The target was a HicA family toxin from Euryarchaeota, the toxic partner of a type II toxin-antitoxin system. Its binding site spanned several strands, neighboring helices and loops, and the C-terminal tail.

Target sequence: MKIRKIRSALNSKGFERTEGSKHEIYSMRVDGRVAVSTVLSRGSSRRETGKKLISKMAKQLQMSNQQFIDYIDCAYTFEEYYHFIKENYVHE

Starting binder, a nanobody: QVQLQESGGGLVQAGGSLRLSCAVSGIFGEIDFIYWYRQAPGKQRELVAIIVGSEITFYADSAKGRFTISRDNTKNTVYLQMDNLKPEDTAVYYCNAPLGLRSYWGQGTQVTVSS

A model of the two together, with the target as the first chain:
């Protein structure tokens, strides 16, 4: 899976991007507060991502590895994911 | 259980510096993201800085070039070094640590910057 595809999906499906010098953070807000975030290294959009990065990003987003792949491929919808986050997010 | 406690706030003249600390008790090694927020009187809470792991950092535009977030795993503490402070930086500063779908907050530390 190419990093460009991941970046494109996150930018179009409910995440806000914040840029650092070497990394980007993608955050989804619920009720004005960041509920989940994930991090990508800045770099070539044509690079392939490894299994370790997919697993790390999925864990950060409270997804299975397959749900993450499906989110990028638009089989797991923004509406389904946002509903899951909103119903399960606990502010302590 | 995870508990966060901020310290290091106080009164400082404009142009001065403060270092805030966020001491984490409980499962520090499992916390990946740590955030600093601030809230000025009559305003909404705003994000100031993020640290991810040990070295990946992000800053709001208002903090860039003046604030530095860092993490000391030997002391289970995250720091916010604030330099060149301005009256606009006056706020209660909070640290925040999401773990899973739970979000833990400290009780805040007051920073007041006089002109």
């Amino acid at each position: 899976m190419k990093i460009r595809k991941i970046r494109s999906a996150l930018n179009s499906k409910g995440f806000e991007r914040t840029e650092g010098s070497k990394h980007e953070i993608y955050s989804m807000r619920v009720d004005g507060r960041v509920a989940v975030s994930t991090v990508l290294s800045r770099g070539s959009s044509r690079r392939e991502t490894g299994k370790k990065l997919i697993s790390k990003m999925a864990k950060q987003l409270q997804m299975s590895n397959q749900q993450f792949i499906d989110y990028i491929d638009c089989a797991y919808t923004f509406e389904e994911y946002y509903h899951f986050i909103k119903e399960n997010y606990v502010h302590e | 259980q995870v508990q966060l406690q901020e310290s290091g706030g106080g009164l400082v003249q404009a142009g001065g510096s403060l270092r805030l600390s966020c001491a984490v008790s409980g499962i520090f090694g499992e916390i990946d993201f740590i955030y600093w927020y601030r809230q000025a009187p009559g305003k909404q809470r705003e994000l100031v800085a993020i640290i991810v792991g040990s070295e990946i950092t992000f800053y709001a535009d208002s903090a860039k070039g003046r604030f530095t977030i860092s993490r000391d795993n030997t002391k289970n503490t995250v720091y916010l070094q604030m330099d060149n402070l301005k009256p606009e930086d006056t706020a209660v500063y909070y640290c925040n640590a999401p773990l899973g779908l739970r979000s833990y907050w400290g009780q805040g530390t007051q920073v007041t910057v006089s002109s």

Residues are numbered sequentially along each chain, not by an antibody scheme. All structures and effects on binding came from a prediction model's assessment of the interface, and none was measured.

In the starting model, the binder's CDR1 lay against the target's Ser37 strand and Gln60, CDR2 covered the region around Ile25, and CDR3 ran alongside the tail. Each design was compared with the parent sequence, the best found up to that point, which was replaced only when a design improved on it.

Modeling suggested that D32L cost the binder much of its affinity. Asp32 in CDR1 had hydrogen-bonded to the target's Gln60, and the leucine variant could not be placed reliably. Leucine cannot make that side-chain bond, which may explain the loss.

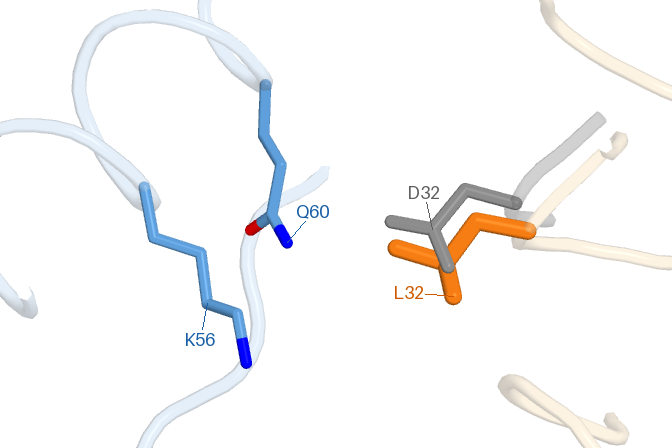
D32L beside target Lys56 and Gln60, with the old side chain gray, the new one orange and target residues blue, as in all the close-ups. Here and below, any dashes link polar atoms that lie close in one sampled model; the text goes by what most predictions agree on, which may be fewer bonds.

Scoring placed F33Y/Y35H/I50V far below the parent in predicted binding. The binder's Phe33 had rested on the target's Ile25, Ser37, Val39 and Gln60, its Tyr35 had hydrogen-bonded to Ser37, and its Ile50 had touched Ile25. These substitutions looked conservative, yet together they left no credible binding mode, and their effects could not be separated.

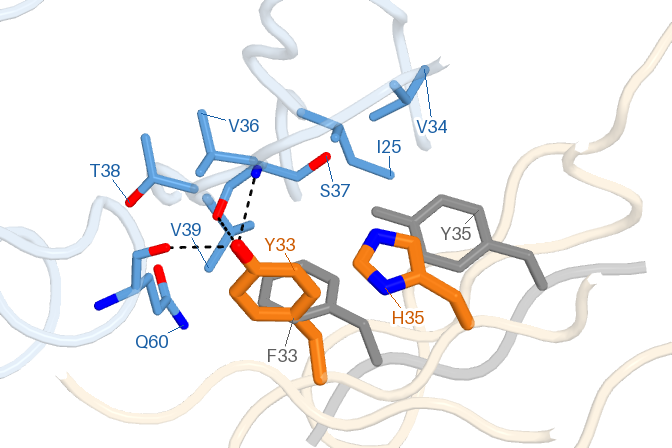
F33Y and Y35H with target Ile25, Val34, Ser37, Val39 and Gln60.

With G29S/D32N/G100R included, the binder was expected to track the parent closely, and the parent was kept. Ser29 made no stable contact, Asn32 only grazed the target's Gln60, and Arg100, like the glycine before it, brushed the target's Gln62. The binder's Leu101 gained contacts while its Ser103 lost some, perhaps an even trade.

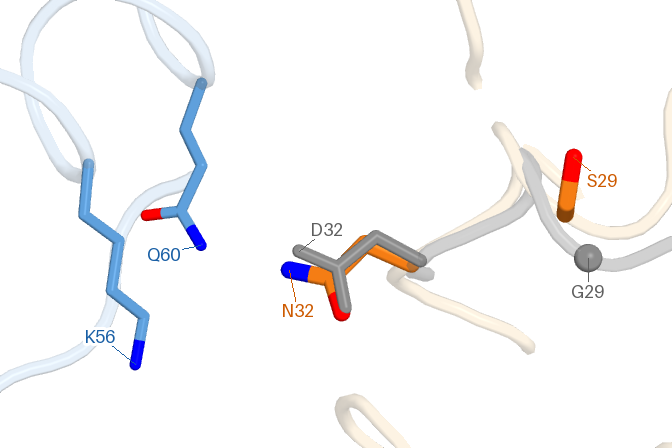
D32N and G29S near target Lys56 and Gln60.

F33N left the predicted hold on the target far looser, with no dependable pose. A small polar amide probably could not replace the broad ring that had spanned the target's strand residues and Gln60.

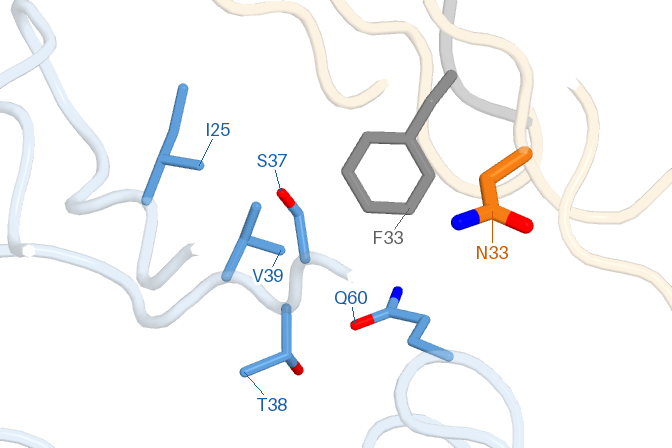
F33N with target Ile25, Ser37, Thr38, Val39 and Gln60.

The computed grip of the D32V/F58K/R102K variant loosened sharply, and its position became uncertain. The mutations removed the side chain bonded to the target's Gln60, put a charge where CDR2's Phe58 had covered Thr18 through Gly20 and His23 through Ile25, and altered the CDR3 salt-bridge partner of Glu92. Any of these could have contributed.

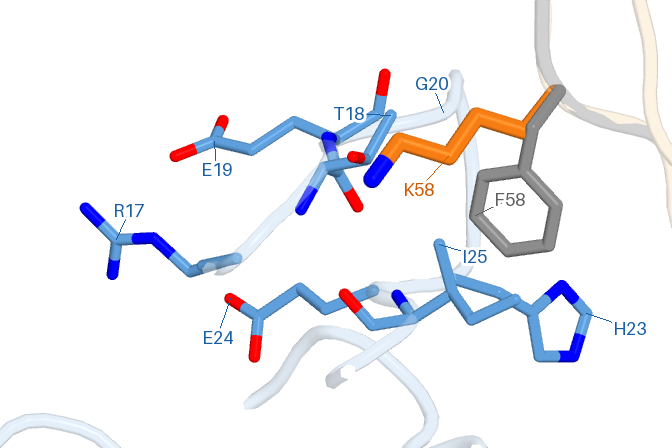
F58K, laid onto the earlier design's pose, with target Thr18, Glu19, Gly20, His23 and Ile25.

Modeling suggested that the binder gained affinity upon P98L/G100R, and this design became the parent sequence. Pro98 in CDR3 had made no lasting contact, whereas Leu98 reached the target's Val34. Arg100 still only skimmed Gln62, and the binder's Leu101 picked up the target's Ile85. Added hydrophobic packing was a plausible cause, although neither mutation was tested alone.

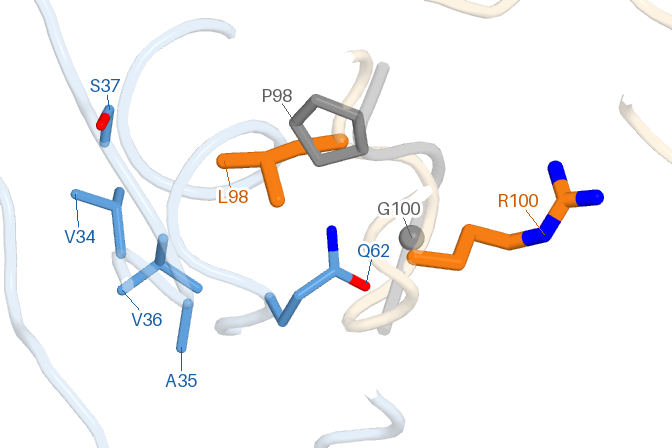
P98L and G100R with target Val34, Ala35, Val36, Ser37 and Gln62.

D32P/F58Y ranked below the new parent in predicted binding. Pro32 gave up the hydrogen bond to the target's Gln60, while Tyr58 stayed on Thr18, Glu19 and Gly20 but lost Ile25. Either loss might have accounted for the decline.

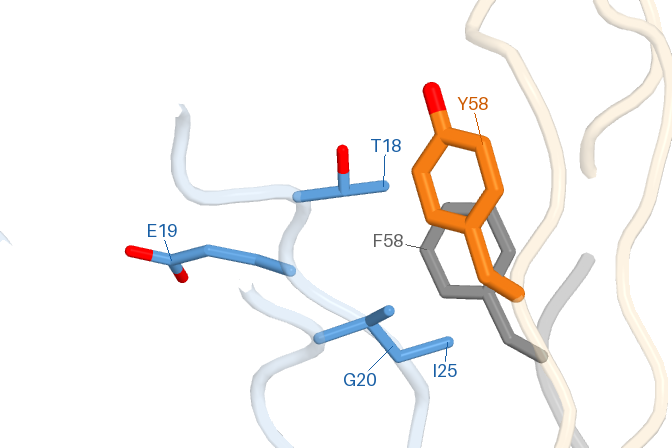
F58Y with target Thr18, Glu19, Gly20 and Ile25.

Carrying D32S/F33M/S103T, the binder was predicted to underperform the parent badly, and no clear pose emerged. The design shortened the partner of the target's Gln60, exchanged the Phe33 ring for a flexible chain, and added a branch at Ser103, whose backbone had paired with the target's Val90 and Glu92. Losing the ring was a likely contributor, given F33N.

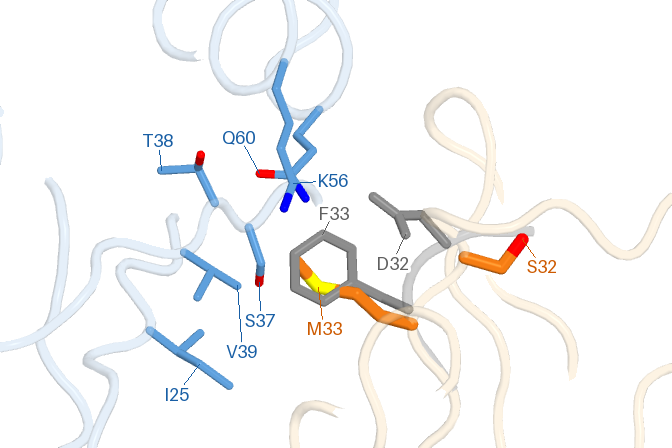
F33M and D32S with target Ile25, Ser37, Val39, Lys56 and Gln60.

F33S/R102Y left the modeled hold much weaker, again without a trustworthy pose. Serine offered little of the ring's packing surface, and tyrosine could not form a salt bridge with the target's Glu92.

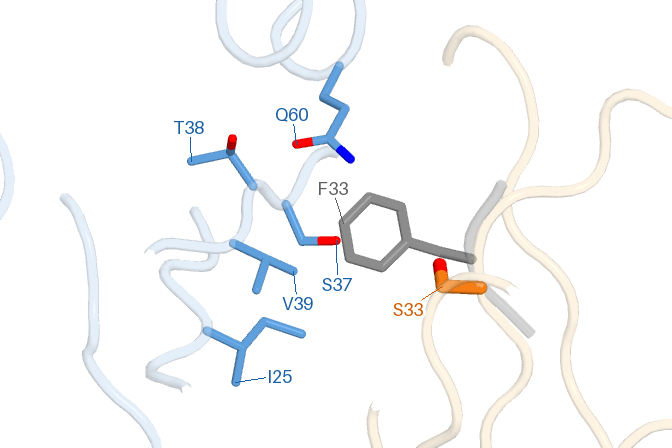
F33S with target Ile25, Ser37, Thr38, Val39 and Gln60.

The predicted grip of the R102W variant neither tightened nor loosened, so the parent stood. Tryptophan lay against the target's Val90, as arginine had, but the salt bridge to Glu92 was gone. That charge pair therefore seemed dispensable, at least with a large side chain still covering Val90.

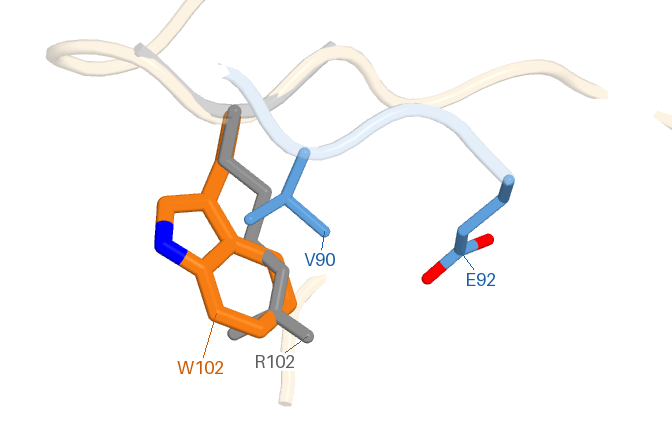
R102W with target Val90 and Glu92.

Modeling indicated a large loss of affinity upon I56S/L101I/Y104F, with no settled binding mode. In the parent, Ile56 had touched the target's His23, Tyr104 had lain against Glu92, and Leu101 had nestled among Gln62, Phe84, Ile85 and Asn88. Isoleucine's earlier branch point might have fitted that pocket poorly, but the other mutations clouded the reading.

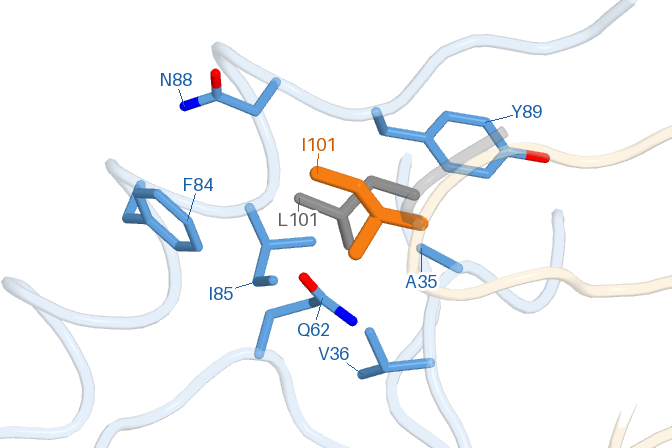
L101I with target Val36, Gln62, Phe84, Ile85 and Asn88.

Scoring put L101W/R102W below the parent in predicted affinity. Because R102W alone had been neutral, L101W was the likelier cause. Trp101 kept the same neighbors and the backbone hydrogen bond to the target's Val90, so the contacts did not explain the drop, though the larger ring may have been a strained fit.

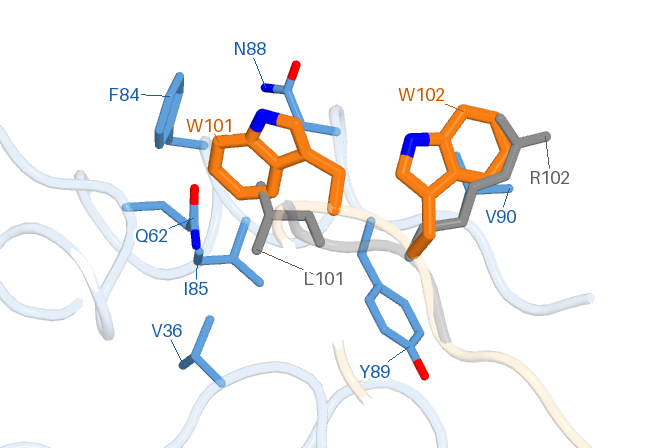
L101W and R102W with target Gln62, Phe84, Ile85, Asn88 and Val90.

With R102G/S103D present, the binder was expected to fall short of the parent. Asp103 kept its backbone pairing and added a salt bridge to the target's Arg33 and a hydrogen bond to Tyr89. Gly102, however, lost the Glu92 salt bridge and nearly all contact with Val90, and the binder's Phe33 slipped off Val39. Lost packing or a more flexible loop may have outweighed the new polar contacts.

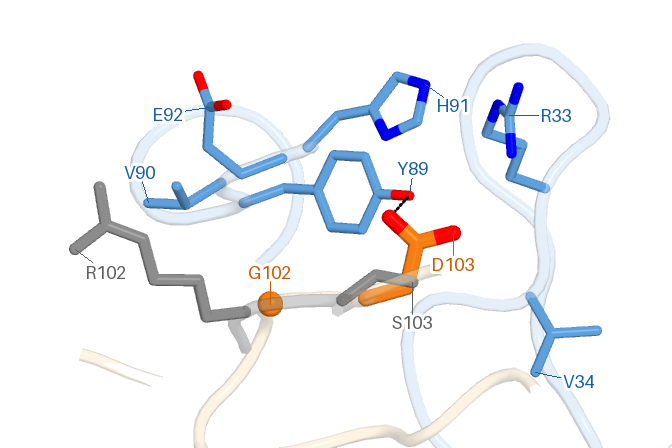
S103D and R102G with target Arg33, Tyr89, Val90 and Glu92.

F58V left the predicted hold tighter and was carried into the parent sequence. Valine kept the target's Thr18, Gly20 and Ile25 but released Glu19, while the binder's Val52 lost Val39. Fewer contacts did not account for the gain. A compact, branched side chain may simply have suited this CDR2 strand position better than a ring.

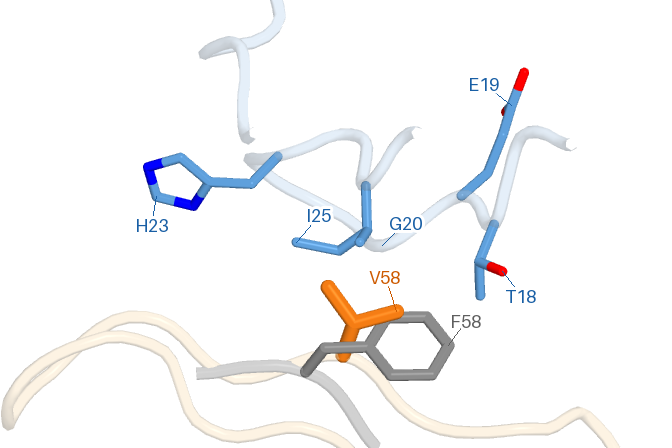
F58V with target Thr18, Glu19, Gly20, His23 and Ile25.

The modeled grip of the I50N/R100S/R102F variant slackened greatly, and it could not be positioned with confidence. Arg100 had made only a glancing contact, and an aromatic residue had already been tolerated at binder position 102. Suspicion thus fell on placing polar Asn50 against the target's hydrophobic Ile25, although no design isolated it.

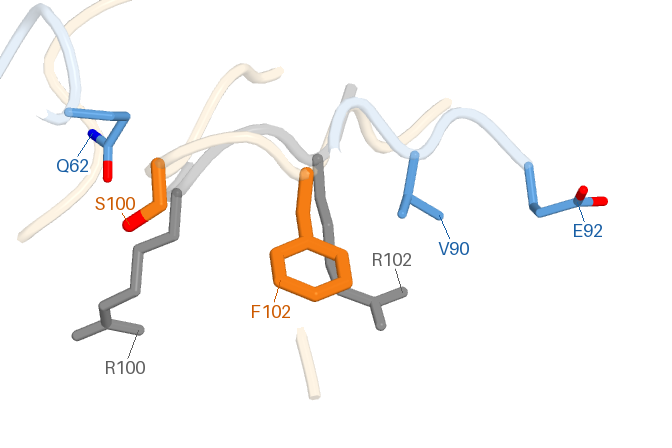
R102F and R100S with target Gln62, Val90 and Glu92.

Modeling suggested that affinity rose upon G29S/D32E/S54T, which became the parent sequence. Glu32 preserved the hydrogen bond to the target's Gln60 and also packed against it, presumably through its extra methylene. Ser29 and Thr54 made no consistent contact, and the binder's Phe33 lost Ile25 and its Ser103 lost His91. D32E was the most direct explanation, but the other two could have affected loop shape.

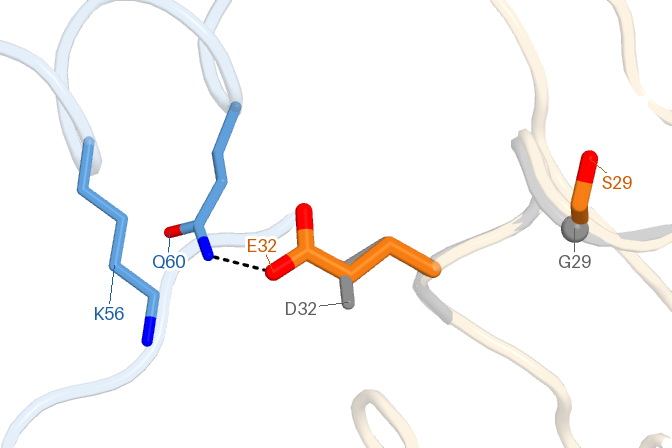
D32E and G29S near target Lys56 and Gln60.

F33V/Y104S scored far below this parent in predicted binding. Where Phe33 had covered the target's Ser37, Thr38 and Gln60, valine only grazed Ser37, and neighboring Glu32 lost its bond to Gln60. Ser104 traded packing on the target's Glu92 for a hydrogen bond. New contacts from the binder's Val52 and Leu98 evidently did not compensate.

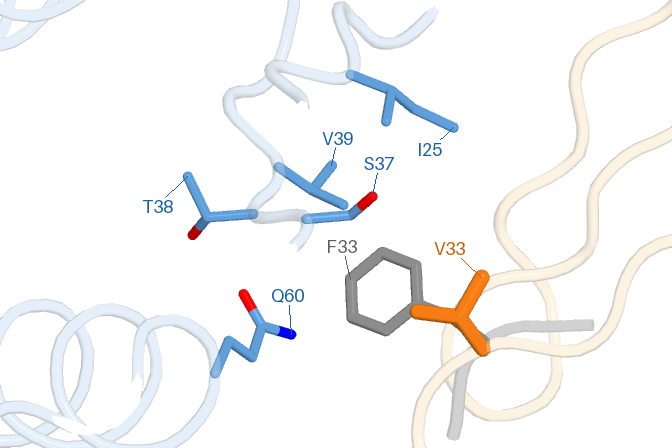
F33V with target Ile25, Ser37, Thr38, Val39 and Gln60.

With L101D/S103T included, the binder was predicted to trail the parent by a wide margin, and its pose was unresolved. Aspartate would have brought a charge into the pocket lined by the target's Phe84 and Ile85, a likely penalty. Thr103 might also have disturbed the pairing with the tail.

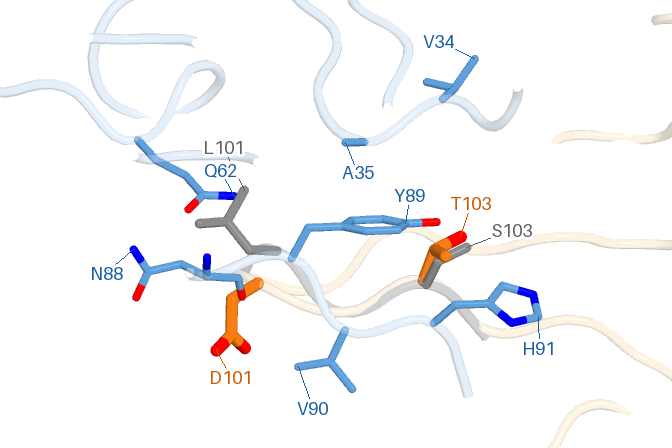
L101D and S103T with target Gln62, Asn88, Tyr89, Val90 and His91.

F33L left the computed hold far looser. Leucine kept the target's Ser37 but lost Thr38 and Gln60, and a new contact between the binder's Ser103 and the target's His91 did not make up for it. Hydrophobicity alone seemed insufficient here without the reach and flat face of the ring.

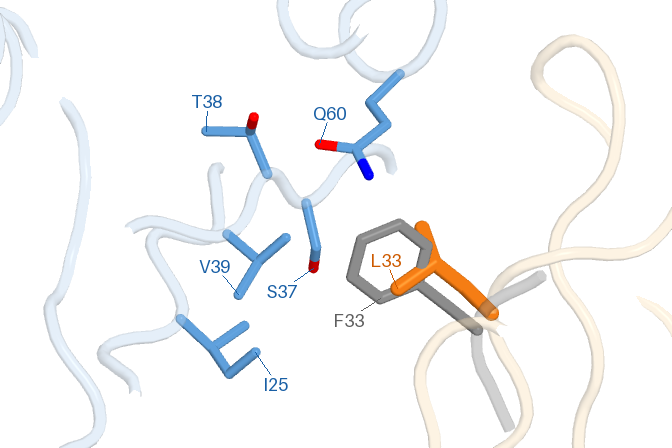
F33L with target Ile25, Ser37, Thr38, Val39 and Gln60.

The best design overall combined G29S/D32E/S54T/F58V/P98L/G100R. It had a confidently modeled interface and was predicted to bind far better than the starting nanobody.

Final sequence: QVQLQESGGGLVQAGGSLRLSCAVSGIFSEIEFIYWYRQAPGKQRELVAIIVGTEITVYADSAKGRFTISRDNTKNTVYLQMDNLKPEDTAVYYCNALLRLRSYWGQGTQVTVSS

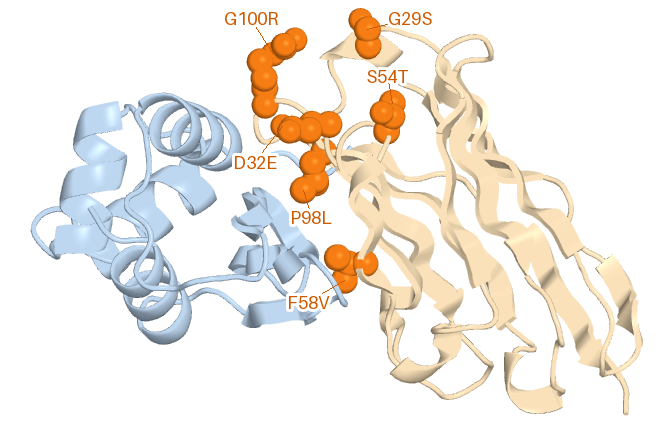
The final complex, with the target pale blue, the binder pale orange and the side chains that differ from the start as orange spheres.

In CDR1, the predictions favored phenylalanine at binder position 33, against the target's Ser37, Thr38 and Gln60. Every design that replaced it fared far worse, including two single mutations. Next to it, they favored an acidic residue at 32 able to hydrogen-bond to Gln60, with glutamate in the best design. Tyr35, bonded to the target's Ser37, was retained but never tested alone. In CDR2, they favored aliphatic side chains over the target's Thr18, His23 and Ile25, with valine preferred to phenylalanine at 58 and isoleucines retained at 50 and 56.

In CDR3, the predictions favored leucine at 98 on the target's Val34 and Val36, introduced together with Arg100, and leucine at 101 in the Phe84 and Ile85 pocket. Binder residues 101 and 103 held the tail through backbone hydrogen bonds, and position 102 accepted arginine or tryptophan over Val90. The changes to avoid were replacing Phe33, putting a nonpolar residue at 32 and, on evidence from combined mutations, making 101 bulkier or charged, 102 a glycine or 50 polar. Well-fitted packing and backbone pairing appeared to matter more to this target than salt bridges.